A tryptophan on a loop, in the company of several leucines and a few charged side chains, marks the site we are considering on dethiobiotin synthetase from Cyanobacteriota, an enzyme of biotin synthesis.

Here is the target: MDYPTAYRFLTQQGQADPQDGEALLVRLSRGQPPIPGQITTVLLALKVVYEGLRGAPTLERDLANALYTLARDSRHWFEQGHRQGVDWPPLLGDDLRRISEAVGYIFADRWENIKAPL

And here is the starting design, a helical minibinder of 72 residues: MTQEEIKKALARLSGFGIRPAIEFAEMSLEEFLKTARILNEIFGLGLSDEDLKLIYEEAKRAKAEYEKEQAQ

Every structure and effect described here comes from computational prediction, with nothing measured in an experiment.

At the outset, the binder's first helix and the following loop meet the target's Gly37, Thr40, Leu91 and Asp95. Its third helix lies against target residues including Leu43, Leu44, Lys47, Arg98 and that tryptophan, Trp111. Each step edits the best design so far, which we call the parent.

What happens if we begin with I6V, E23K and A62L together? Computed binding goes up, and all three edits enter the parent. None of these positions keeps a steady hold on the target, before or after. Elsewhere, the target's Thr40 gains packing from binder Phe43 while losing it from Leu39, along with a hydrogen bond to the Gly15 backbone. These contacts do not explain the gain, and no single edit can take the credit.

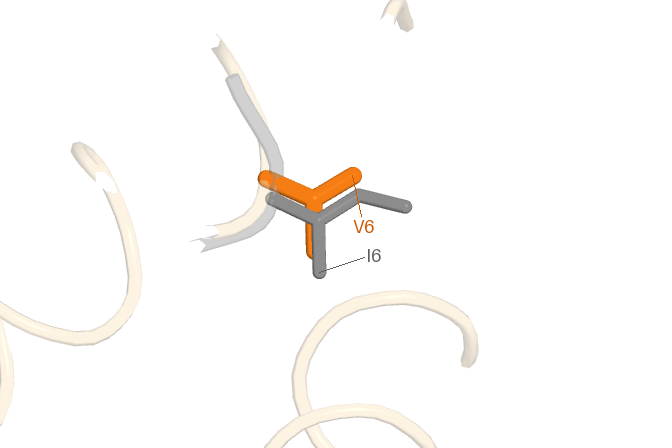
The I6V edit, with the old side chain gray and the new one orange; target residues, blue in these close-ups, are here too distant to be drawn. Throughout, dashed lines are the polar contacts of just the one model drawn; only those that persist from model to model count as bonds in the text.

How does F16I fare, in the loop after the first helix? It ranks worse, so the parent stands. Phe16 rests against the target's Leu91, whereas isoleucine only grazes Pro36 and Gly37. Binder Pro20 and Leu39 gain packing and Phe43 loses some. Perhaps a side chain that branches so near the backbone sits awkwardly in this loop.

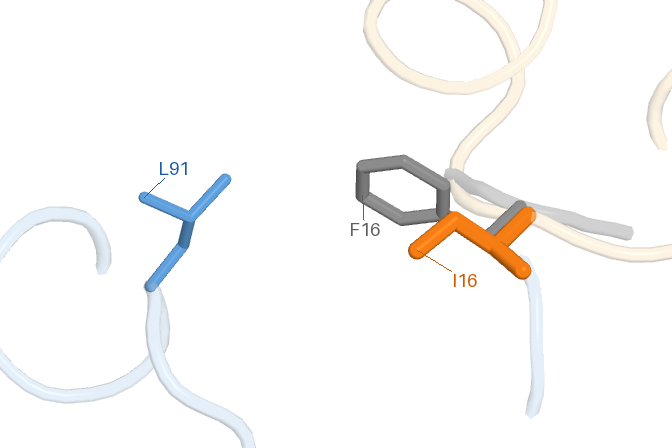
The F16I edit, shown with target Leu91.

And L13A, in the first helix? Computed binding falls sharply, and the leucine stays. Leu13 only brushes the target's Thr40, yet with alanine the binder cannot be placed reliably. The leucine may support the binder's own fold, a role that target contacts would not reveal.

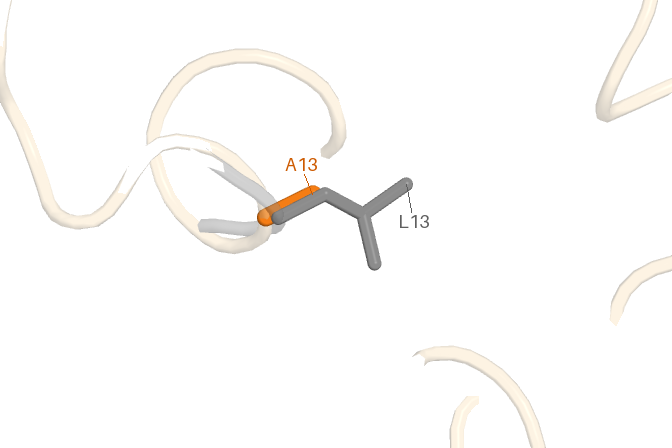
The L13A edit, with no target residue near enough to draw.

Suppose we combine R12H, F43W and L45Y? The variant ranks far worse and is dropped. In the parent, Arg12 lies against the target's Leu91 and forms a salt bridge with Asp95, Phe43 nestles among the target's Thr40, Leu43 and Arg98, and Leu45 makes no lasting contact. The variant has no dependable bound structure. Histidine may fall short of Asp95, or tryptophan may be too bulky, but this step cannot separate the causes.

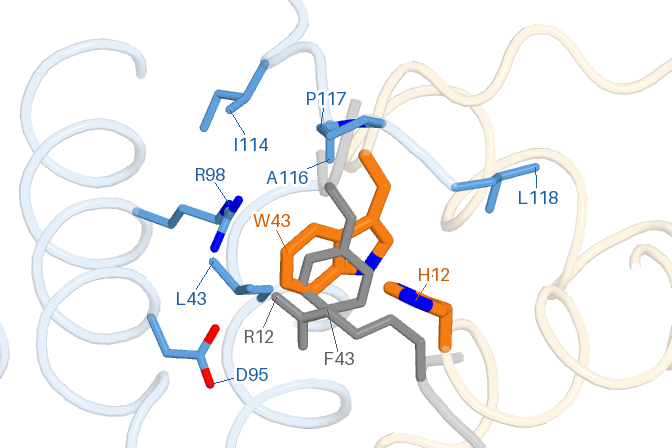
The F43W and R12H edits, with target residues including Leu43, Asp95, Arg98 and Ile114.

What does E41D do in the third helix? Computed binding is about unchanged, and the parent keeps glutamate. Glu41 pairs with the target's Lys47, while aspartate, one carbon shorter, loses that salt bridge and just skims Asn113. The bridge therefore seems to contribute little, as is common for charge pairs open to water.

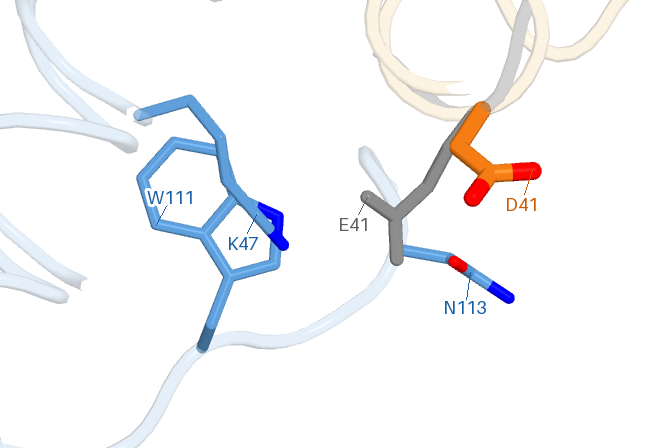
The E41D edit, with target Lys47, Trp111 and Asn113.

What about G15D, L39M and I42M at once? Computed binding drops steeply, and none is kept. In the parent, Gly15 shares a backbone-to-backbone hydrogen bond with the target's Gly37, and Leu39 lightly meets its Thr40 and Leu44. Binder Ile42 presses on the target's Leu43 and Trp111, with a backbone hydrogen bond to Arg98. The variant's placement is too uncertain to show which edit does the harm.

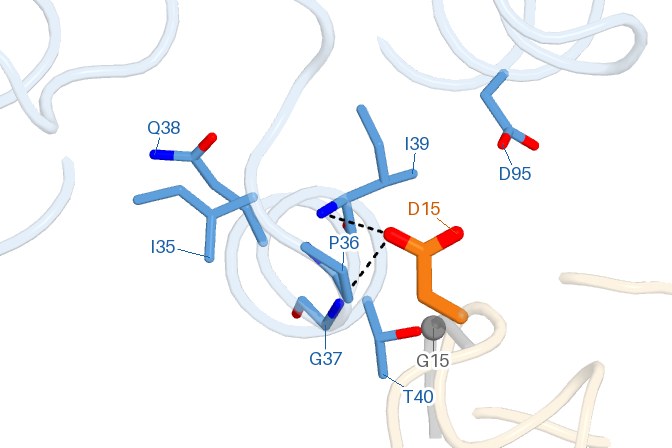
The G15D edit, with target Ile35 through Thr40 and Asp95.

Back in the loop, what comes of F16G? This ranks better, and Gly16 joins the parent. The ring's contact with target Leu91 disappears, leaving only a light touch on Pro36 and Gly37. Meanwhile binder Pro20 settles onto Pro36, and the target's Thr40 trades Phe43 for packing with Leu39 and a hydrogen bond to the Leu13 backbone. Isoleucine brings similar packing changes yet ranks worse, so the advantage may lie in glycine's backbone freedom or that extra hydrogen bond.

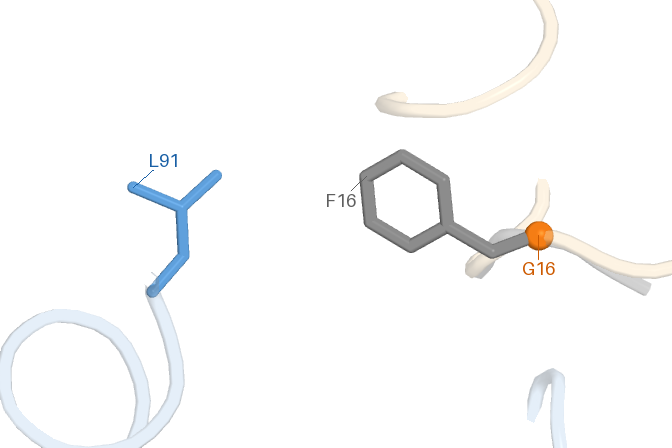
The F16G edit, shown with target Leu91.

Where does G16Y take us from there? Computed binding goes down, so glycine remains. Tyrosine makes only glancing contact with the target's Pro36 and Leu91. Binder Pro20 loses its packing on Pro36 and Gly37, and Leu13 its hydrogen bond to Thr40, which suggests that the ring prevents a close approach.

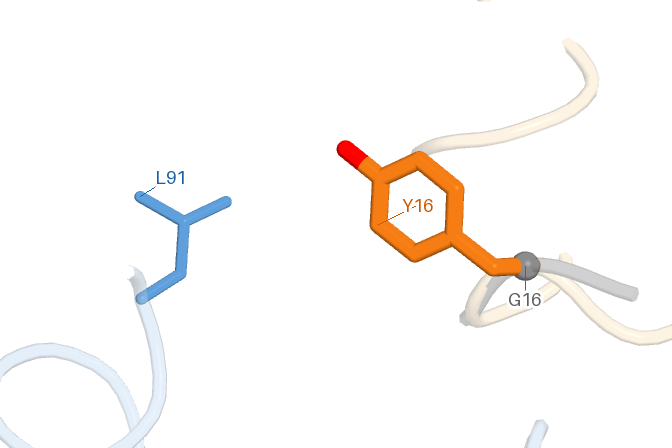
The G16Y edit, shown with target Leu91.

How about E41P, in the third helix? It ranks far worse and is set aside. Glu41's contacts with the target's Lys47 and Asn113 vanish, the binder shifts, and its Thr35 comes off the target's Leu44. Since aspartate gives up the salt bridge at no clear cost, the likelier cause is proline distorting the helix, as it has no backbone amide hydrogen to donate.

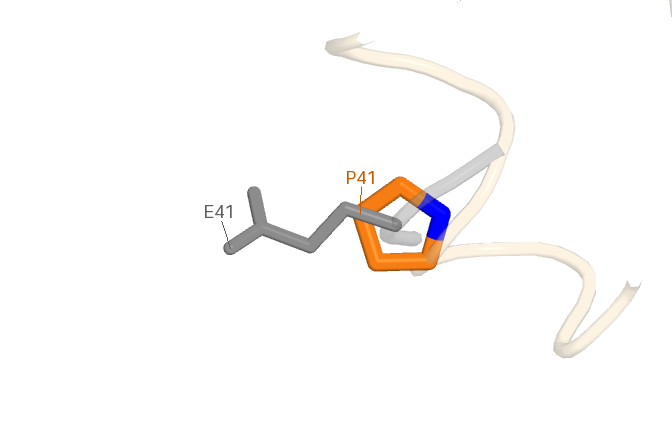
The E41P edit, with the old binder overlaid on the variant's pose and no target residue close enough to draw.

What follows from R19I, in the second helix? The ranking hardly moves, and Arg19 stays. Neither side chain engages the target consistently, which fits such indifference to a change of charge and shape.

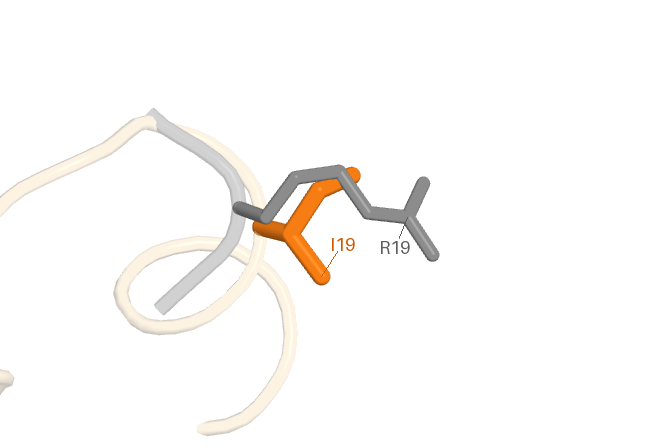
The R19I edit, with no target residue within drawing range.

And if we make G15Y, P20T and E41L together? Computed binding goes down a long way, leaving the parent as it is. Beforehand, Gly15 skims the target's Pro36, Gly37 and Thr40, Pro20 rests on the first two, and Glu41 reaches Lys47 and Asn113. Afterwards no trustworthy arrangement emerges. Crowding by tyrosine is plausible, though the edits cannot be disentangled.

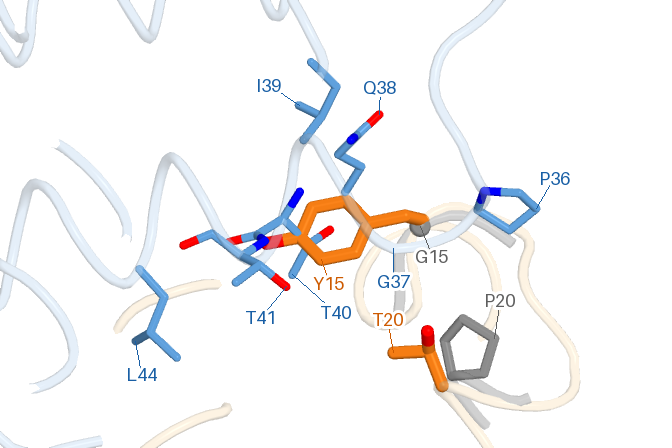
The G15Y and P20T edits overlaid on the parent's pose, with target Pro36 through Thr41 and Leu44.

What does R12M do by itself? It ranks far below the parent, which retains arginine. Arg12 offers a hydrocarbon stem to the target's Leu91 and a positive tip to Asp95, despite the like charge of target Arg98 nearby. With methionine, the binder finds no convincing position. Methionine could mimic the stem but has no charge, so this salt bridge probably matters.

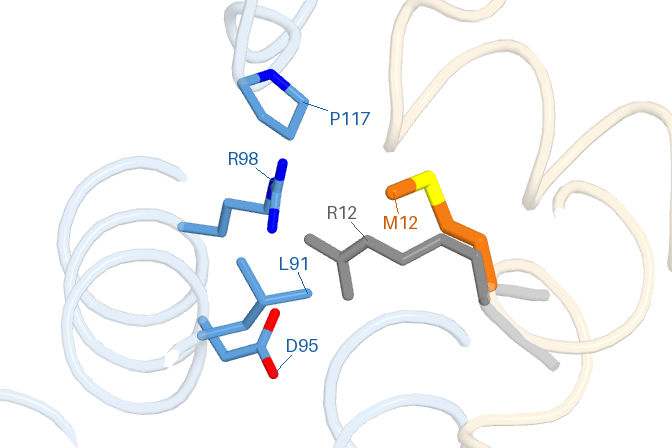
The R12M edit, with target Leu91, Asp95, Arg98 and Pro117.

How does the second helix take P20K? Computed binding declines, and proline is retained. Lysine gains a hydrogen bond to the target's Thr41 but gives up proline's packing against Pro36 and Gly37. A compact ring seems to suit that loop better than a long, flexible, charged chain.

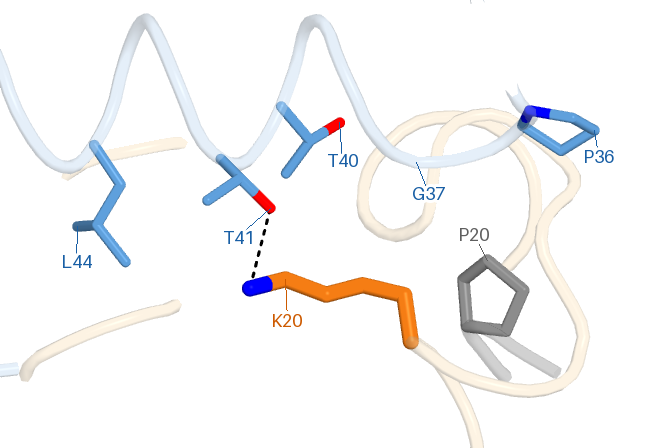
The P20K edit, with target Pro36, Gly37, Thr40, Thr41 and Leu44.

What of S14Y, at the end of the first helix? The design ranks far worse, and Ser14 stays. Serine and tyrosine both make only faint contact with the target's Gly37 and Thr40, so the contacts leave this large loss unexplained.

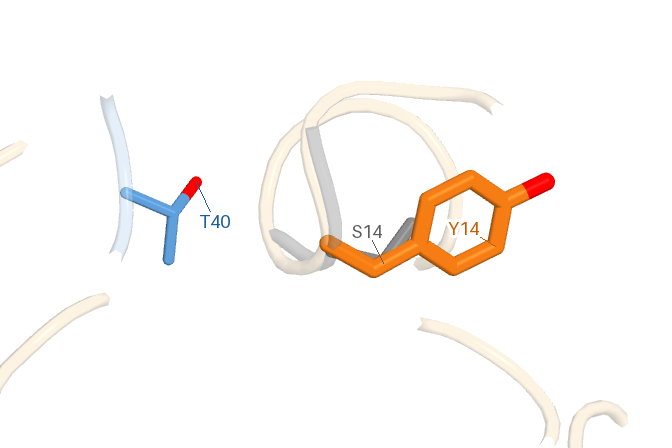
The S14Y edit, shown with target Thr40.

One residue along, what is the effect of G15H alone? Computed binding plunges, and the edit is discarded. Glycine sits lightly against the target's Pro36, Gly37 and Thr40, while the histidine variant has no reliable placement. All three variants that replace Gly15 share this fate, suggesting either too little room for a side chain or a turn that needs glycine.

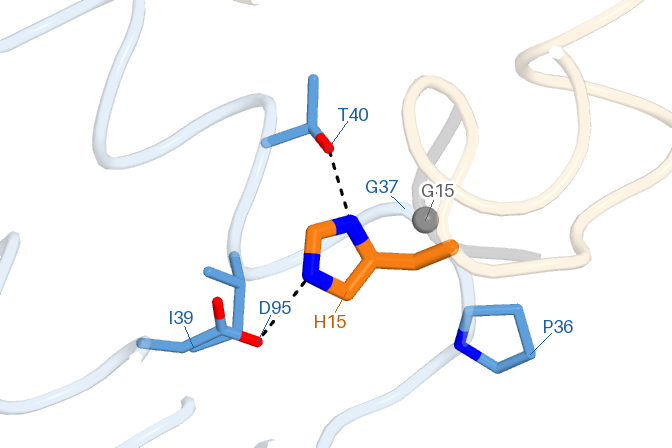
The G15H edit, with target Pro36, Gly37, Ile39, Thr40 and Asp95.

What does T35D bring to the third helix? Computed binding goes up, and the edit is kept. Like threonine, aspartate lies against the target's Leu44, but it adds a hydrogen bond to the backbone of Met1. A carboxylate is a good acceptor, so this may explain the gain. Elsewhere, the target's Thr40 regains Phe43 and switches its backbone partner from Leu13 to Ser14.

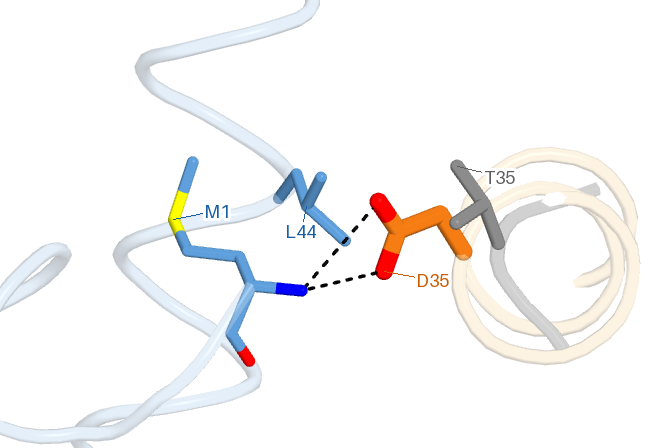
The T35D edit, with target Met1 and Leu44.

The best design overall thus carries I6V, F16G, E23K, T35D and A62L. It ranks far better than the start, and its interface is predicted with confidence.

Its sequence is: MTQEEVKKALARLSGGGIRPAIKFAEMSLEEFLKDARILNEIFGLGLSDEDLKLIYEEAKRLKAEYEKEQAQ

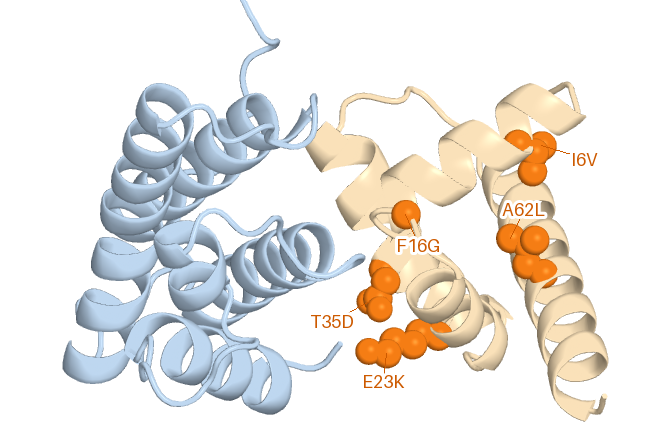
The whole final complex, with the target pale blue, the binder pale orange and the side chains that differ from the start as orange spheres.

So what does this target want from a binder? The predictions favor a nonpolar helix face, here Ile38, Leu39, Ile42 and Phe43, covering the target's Thr40, Leu43, Leu44 and Trp111, although no step edits any of those four alone. Around that face they favor arginine at binder position 12 for the target's Asp95 and Leu91, and aspartate at 35 for the Met1 backbone. Near the target's Pro36, Gly37 and Thr40 they prefer compact binder residues: Ser14, Gly15, Gly16 and Pro20. Position 41 accepts either acidic side chain. They weigh against bulk at 14 through 16, lysine at 20, loss of the charge at 12, trimming Leu13 to alanine, and proline at 41.